Researcher: The target is the pyocin activator protein PrtN, from Pseudomonadota.

Target sequence: MSTPPDPTLAAALERELFARFGPLLGGDDLWGALGYPSMEAFRQALARNQLPVPVFPLPHRRGKFALVKDVAQWLAACRATATRPTPYSCLP

Starting binder: SNAALGFSAEENAAYLRVVLRSIDEHREIPPAKKAEETFEVFRQNGVISDRQFEELRRAIRRNAGLSRREFKRLLRREAARVFAQ

The two are predicted to dock like this:
Amino acid sequence: MSTPPDPTLAAALERELFARFGPLLGGDDLWGALGYPSMEAFRQALARNQLPVPVFPLPHRRGKFALVKDVAQWLAACRATATRPTPYSCLP
Amino acid sequence: SNAALGFSAEENAAYLRVVLRSIDEHREIPPAKKAEETFEVFRQNGVISDRQFEELRRAIRRNAGLSRREFKRLLRREAARVFAQ
Repeated sequence: MSTPPDPTLAAALERELFARFGPLLGGDDLWGALGYPSMEAFRQALARNQLPVPVFPLPHRRGKFALVKDVAQWLAACRATATRPTPYSCLP
Repeated sequence: SNAALGFSAEENAAYLRVVLRSIDEHREIPPAKKAEETFEVFRQNGVISDRQFEELRRAIRRNAGLSRREFKRLLRREAARVFAQ
């Protein structure tokens, strides 16, 4: 990511995501928040190391998780990029 | 530090709630093992510092013999102390 996110926007997004999901995103909430059209699309991106945020497993739980803080930072960066004349994709 | 973000106390309580919930979700796994493994993942992903993890691990291992209820109570106290630092 070459464009730093607006700290105020990132904090606001974090608060909204945190209120809805708590501190972690997993399952359908995760790939949905990252803009993937399906779990399969998400898994393909994961296998290719193309996810825009770190994902990790939790002990004895299926699937992958991401920090709401990281997703919020990424979303803020995507909005900053989208307001420029030459955007690049923050989504798959 | 987390204190500079303005959300650290509420965030830390939520992360602790994840740990406490995980202890209840897998009752066949000893609470101390589940707690330590989950905090290790949090350390690896920047949720807690190495120092905070070491303090929590030490408290967890000293108290691994407690009942599930008493262990969760201890964990709330120890996490509150460690996160206030």

Modeller: Every structure and outcome here is a computed prediction, not a measurement.

Researcher: In what direction, if any, does the binder substitution T38→M move binding?

Modeller: Upward, by prediction. On the binder's second helix, threonine only grazes the target's P59, whereas methionine rests against it. The longer, nonpolar side chain probably reaches the proline ring more easily. This mutant becomes the parent, the design to build on and compare against.

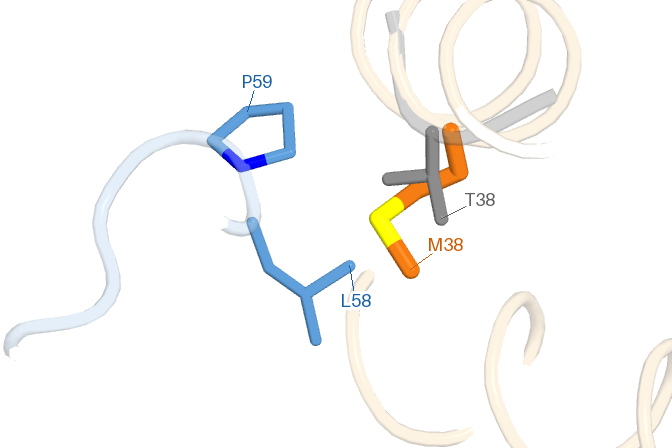
T38→M near target L58 and P59, with the old side chain gray, the new one orange and target residues blue. Each close-up shows one of several predicted models, with close polar atoms joined by dashes; the text goes by what most predictions agree on, which may be fewer bonds.

Researcher: Say whether I29→H/V41→L raises binding.

Modeller: It doesn't; predicted binding falls steeply, and the parent stays. In the parent, loop residue I29 touches target H60, and V41 on the second helix meets target F56 and P59. The mutant cannot be placed reliably, so its contacts are unknown, and this pair alone doesn't show which substitution is responsible.

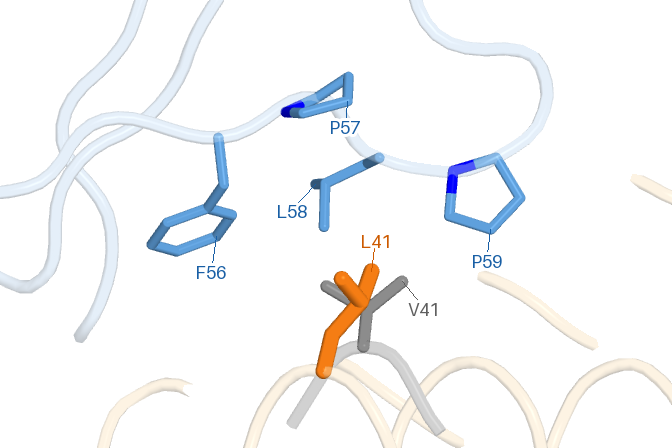
V41→L near target F56, P57, L58 and P59.

Researcher: Would Y15→F bind any differently from the parent?

Modeller: Yes, more strongly in the model, and it is carried forward. Both rings sit on the first helix against target P23, L24 and L67. Phenylalanine gives up a hydrogen bond to P23's backbone, while binder E11 trades a salt bridge with target K69 for contact with target F18. A plain ring plausibly suits this nonpolar patch, though the contacts don't clearly explain the gain.

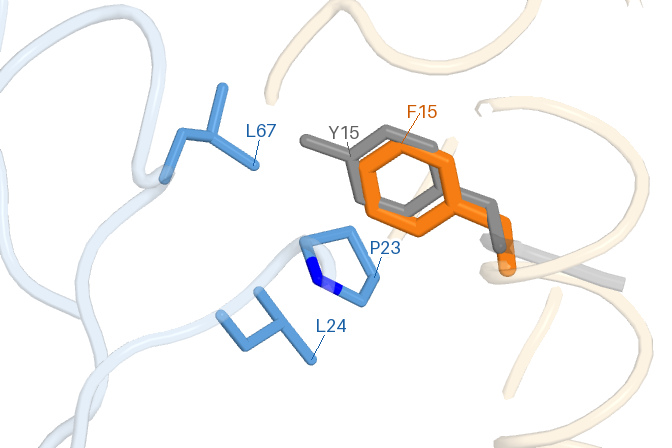
Y15→F near target P23, L24 and L67.

Researcher: Is E11→K/K34→M an upgrade or a downgrade?

Modeller: A predicted upgrade, and the new parent. On the first helix, E11 puts a negative charge near target E14; lysine makes a salt bridge there instead and still touches target F18. Binder F7 also shifts from target K69 to E14, R15 and F18. On the second helix, M34 keeps lysine's contact with target H60 but loses its hydrogen bond to the backbone of target P59. Relieving the repulsion is a plausible cause, but neither substitution is isolated.

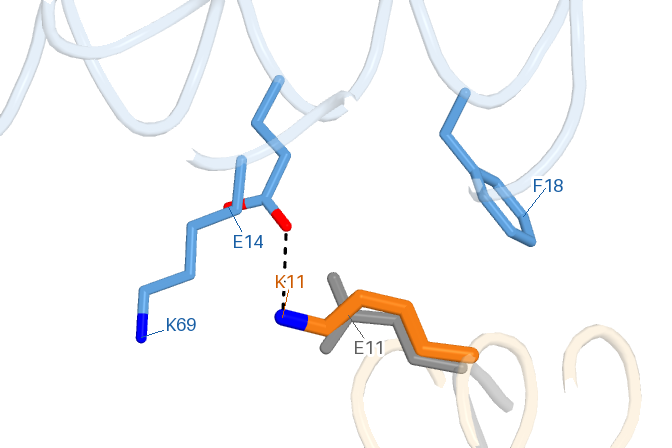
E11→K near target E14, F18 and K69.

Researcher: What is your verdict on F15→Y: a help, a hindrance or neither?

Modeller: Neither, as computed, so F15 stays. Tyrosine covers the same target residues, P23, L24 and L67. Phenylalanine's earlier advantage may therefore depend on the surrounding sequence.

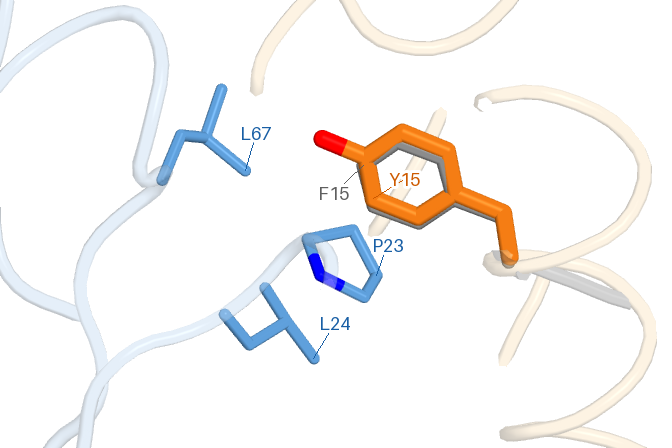
F15→Y near target P23, L24 and L67.

Researcher: Which way, if any, does S22→Y/E37→T move binding?

Modeller: Downward in the prediction, so both are dropped. On the first helix, Y22 keeps serine's hydrogen bond to target R61 and also leans against that residue and target L58. On the second, T37 still touches target P59 but lacks glutamate's hydrogen bond to target H60. Binder M34 moves from H60 to P59, and binder V41 loses P59. These losses may outweigh the added contact.

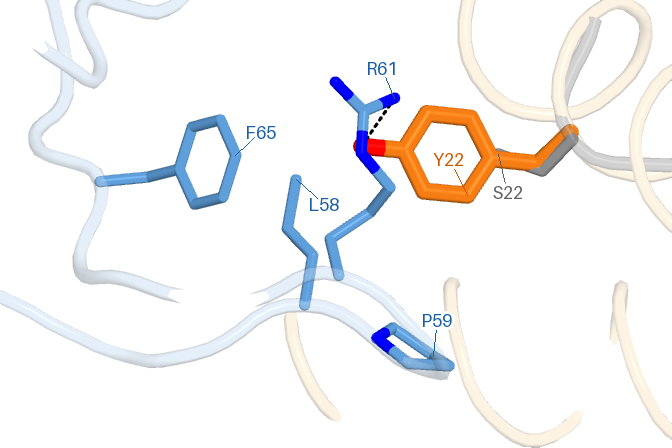
S22→Y near target L58, P59, R61 and F65.

Researcher: Does F15→M/V41→L raise binding?

Modeller: No, it lowers modelled binding sharply, and the parent stands. No trustworthy placement shows what becomes of F15's contacts with target P23, L24 and L67, or V41's with target F56 and P59. Both mutants containing L41 fare this way, which casts suspicion on the larger side chain, though losing the ring at 15 may also matter.

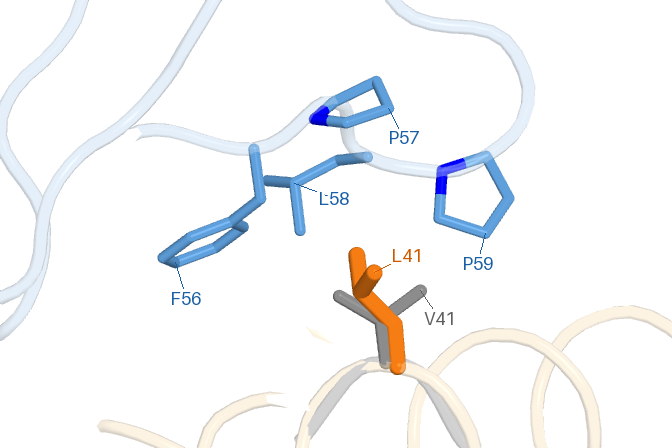
V41→L, with the mutant laid onto the parent's pose, near target F56, P57, L58 and P59.

Researcher: Would A14→Q bind any differently?

Modeller: Yes, it is expected to bind more weakly, so alanine stays. Either residue touches target F18 and P23 from the first helix, but with glutamine, binder K11 no longer nestles against target E14. A longer, polar side chain may fit poorly between those two rings.

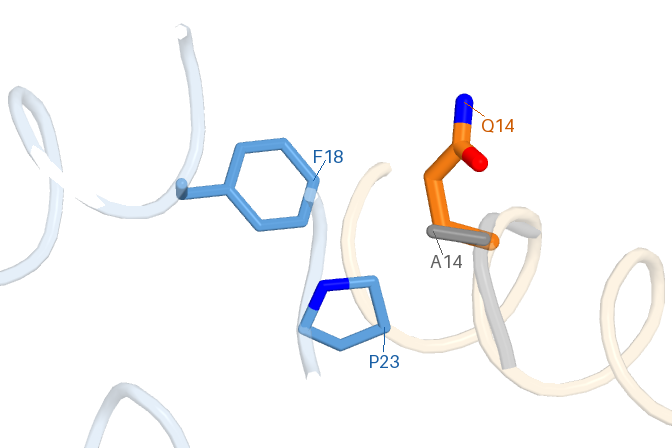
A14→Q near target F18 and P23.

Researcher: Is I29→H alone an upgrade or a downgrade?

Modeller: A sideways move, by prediction, and it isn't kept. Histidine lies against target H60 as isoleucine does. Binder M38 gains contact with target L58, while binder E37 loses its hydrogen bond to H60. Tolerance of H29 points further to V41→L as the trouble in their earlier pairing, although the parent has since changed.

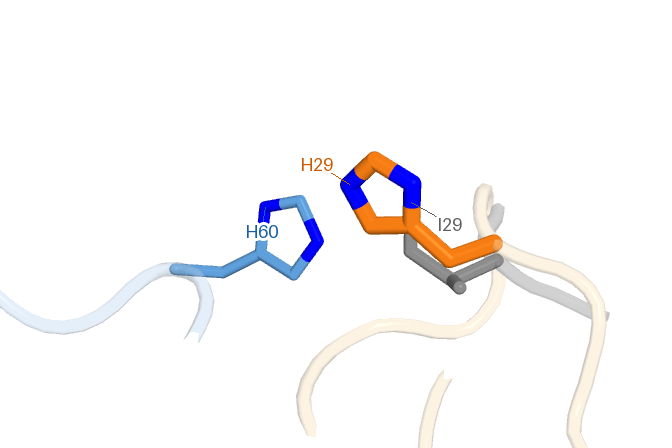
I29→H near target H60.

Researcher: Is M34→Y a help, a hindrance or neither?

Modeller: Neither in the model, so M34 remains. Tyrosine keeps the contact with target H60, reaches target P59 and hydrogen-bonds to its backbone. Binder H26 stops resting against H60, however, which may cancel the gain.

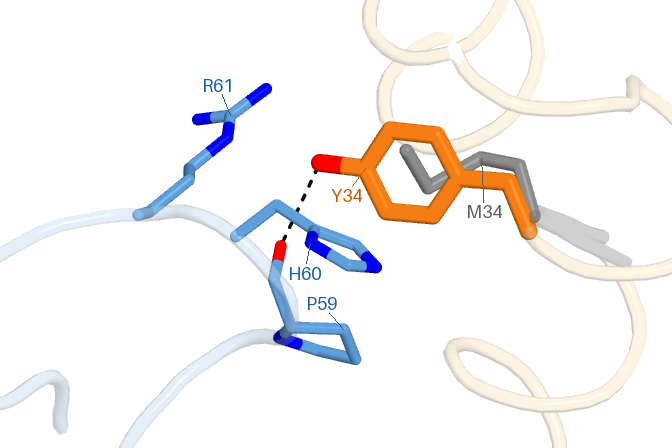
M34→Y near target P59, H60 and R61.

Researcher: In what direction, if any, does F7→L/A9→P move binding?

Modeller: Downward, as computed, and neither is retained. Early in the first helix, F7 spans target E14, R15 and F18, whereas leucine makes no lasting contact. Binder K11 also loses its close fit with E14 and F18. Position 9 has no stable target contact either way, but proline can distort a helix, so either substitution could contribute.

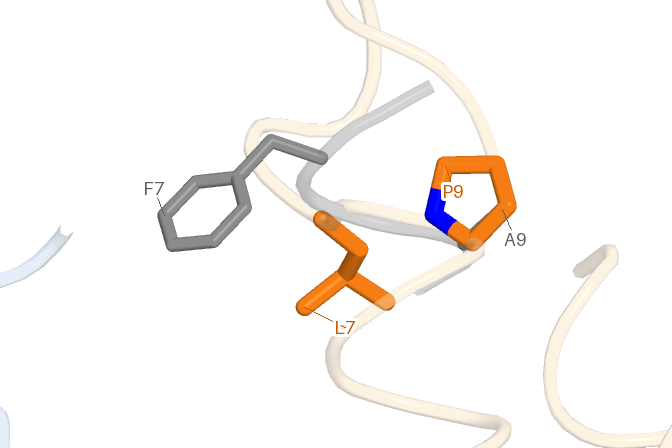
F7→L/A9→P, with the parent laid onto the mutant's pose and no target residue close enough to draw.

Researcher: Say whether F15→S raises binding.

Modeller: It doesn't; the predicted loss is large, and F15 stays. Serine only brushes target P23, where the ring covers P23, L24 and L67. Binder V18 also loses target L24, and binder K11 fits less closely against target E14. A small polar group probably leaves the hydrophobic patch unfilled.

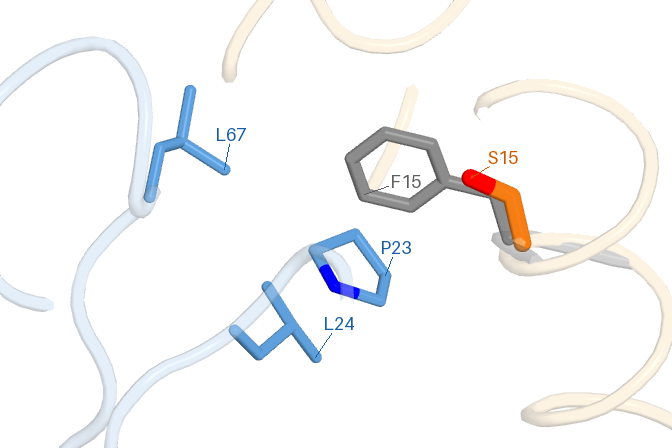
F15→S near target P23, L24 and L67.

Researcher: Would M34→W bind any differently from the parent?

Modeller: Yes, more weakly by prediction, so it is set aside. Tryptophan adds target P59 to the existing H60 contact, while binder H26 loses its fit against H60. Tyrosine makes the same trade without penalty, so tryptophan's greater bulk or its lack of that backbone hydrogen bond may be the difference.

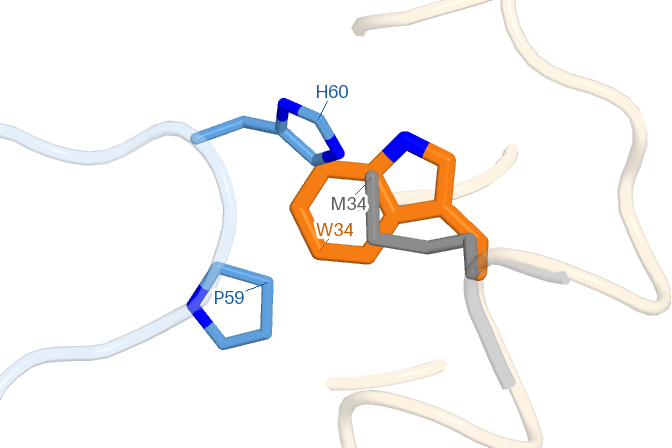
M34→W near target P59 and H60.

Researcher: Is F15→W/N45→F an upgrade or a downgrade?

Modeller: A large predicted downgrade, leaving the parent in place. W15 still meets target P23, L24 and L67. On the second helix, F45 keeps asparagine's contact with target F56 and adds target P54. The contacts don't explain the drop; excess bulk at either position is one possibility.

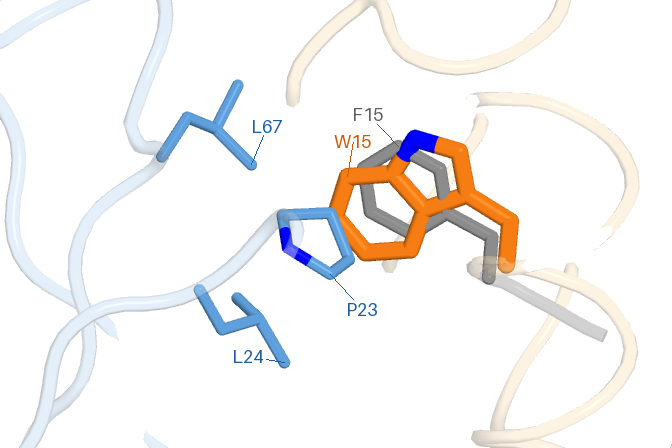
F15→W near target P23, L24 and L67.

Researcher: What is your verdict on S22→E/M34→V?

Modeller: Neither a help nor a hindrance in the model, so the parent stays. E22 replaces serine's hydrogen bond to target R61 with a salt bridge, while the shorter V34 loses target H60. Binder V18 and M38 pick up target P23 and L58, respectively. Gains and losses may balance, or each may matter little.

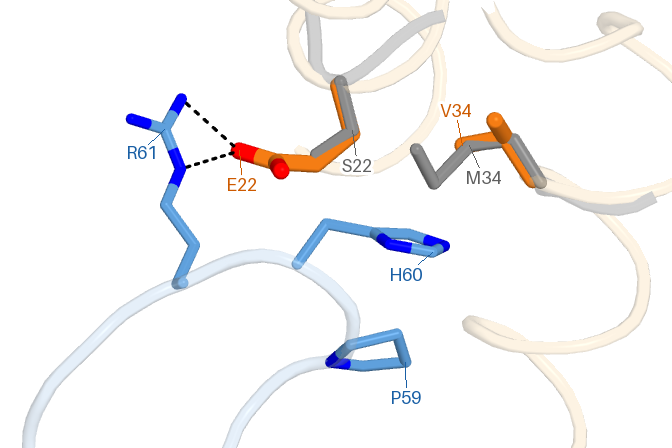
S22→E/M34→V near target P59, H60 and R61.

Researcher: Which way, if any, does F7→Y/N45→M move binding?

Modeller: Downward, by prediction, and both are discarded. Y7 keeps the contacts with target E14, R15 and F18 and adds a hydrogen bond to E14, while binder K11 sits less snugly against E14. M45 touches target F56 as asparagine does. The hydroxyl might compete with K11, but position 45 could equally be responsible.

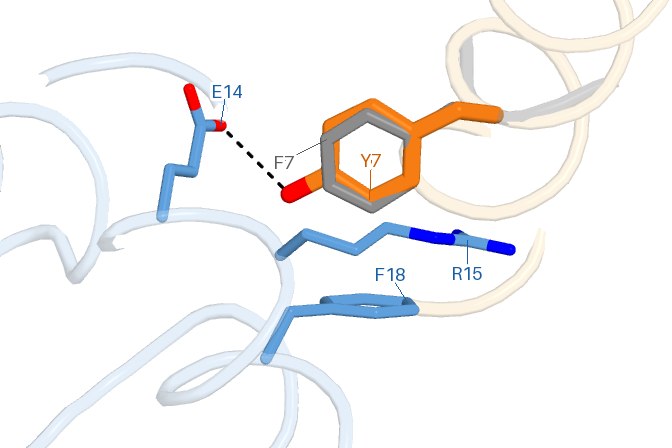
F7→Y near target E14, R15 and F18.

Researcher: Does E10→M raise binding?

Modeller: No, computed binding is flat, and E10 stays. Both side chains lie against target F18 from the first helix, which suggests that this contact doesn't depend on charge.

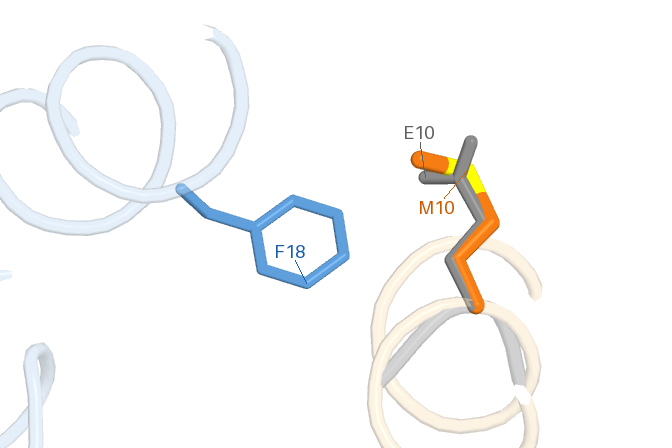
E10→M near target F18.

Researcher: Which design is best overall?

Modeller: The one carrying E11→K/Y15→F/K34→M/T38→M. It is predicted to bind far better than the starting binder, with a confidently modelled interface.

Final sequence: SNAALGFSAEKNAAFLRVVLRSIDEHREIPPAKMAEEMFEVFRQNGVISDRQFEELRRAIRRNAGLSRREFKRLLRREAARVFAQ

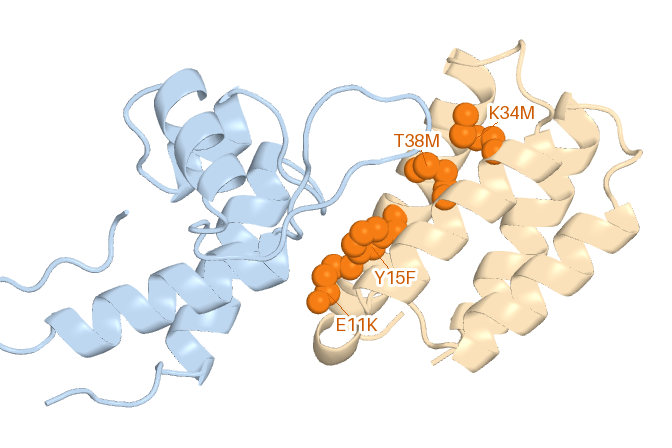
The whole final complex, with the target pale blue, the binder pale orange and side chains that differ from the start as orange spheres.

Researcher: What does this target want from a binder?

Modeller: The predictions favor a first helix that covers the target's nonpolar F18, P23, L24 and L67. That means phenylalanine or tyrosine at binder position 15 and a small alanine at 14, supported by V18 and loop residue V47. They also favor keeping F7 against target E14, R15 and F18, and a positive residue at 11 facing E14, though the evidence for both comes from paired substitutions.

Along the target's loop from F56 to R61, they favor methionine at binder position 38 and a compact valine at 41, both against target P59. Binder H26 and E37 hydrogen-bond to target H60, while binder S22 and E25 offer polar partners to target R61. Binder positions 10, 29 and 34 allow some variation.

The predictions argue against serine at 15, glutamine at 14, tryptophan at 34 and probably leucine at 41. Tryptophan at 15, proline at 9, threonine at 37 and large nonpolar residues at 45 are suspect, but appear only in pairs. Extra contacts tend to bring no predicted gain when neighbouring ones are lost.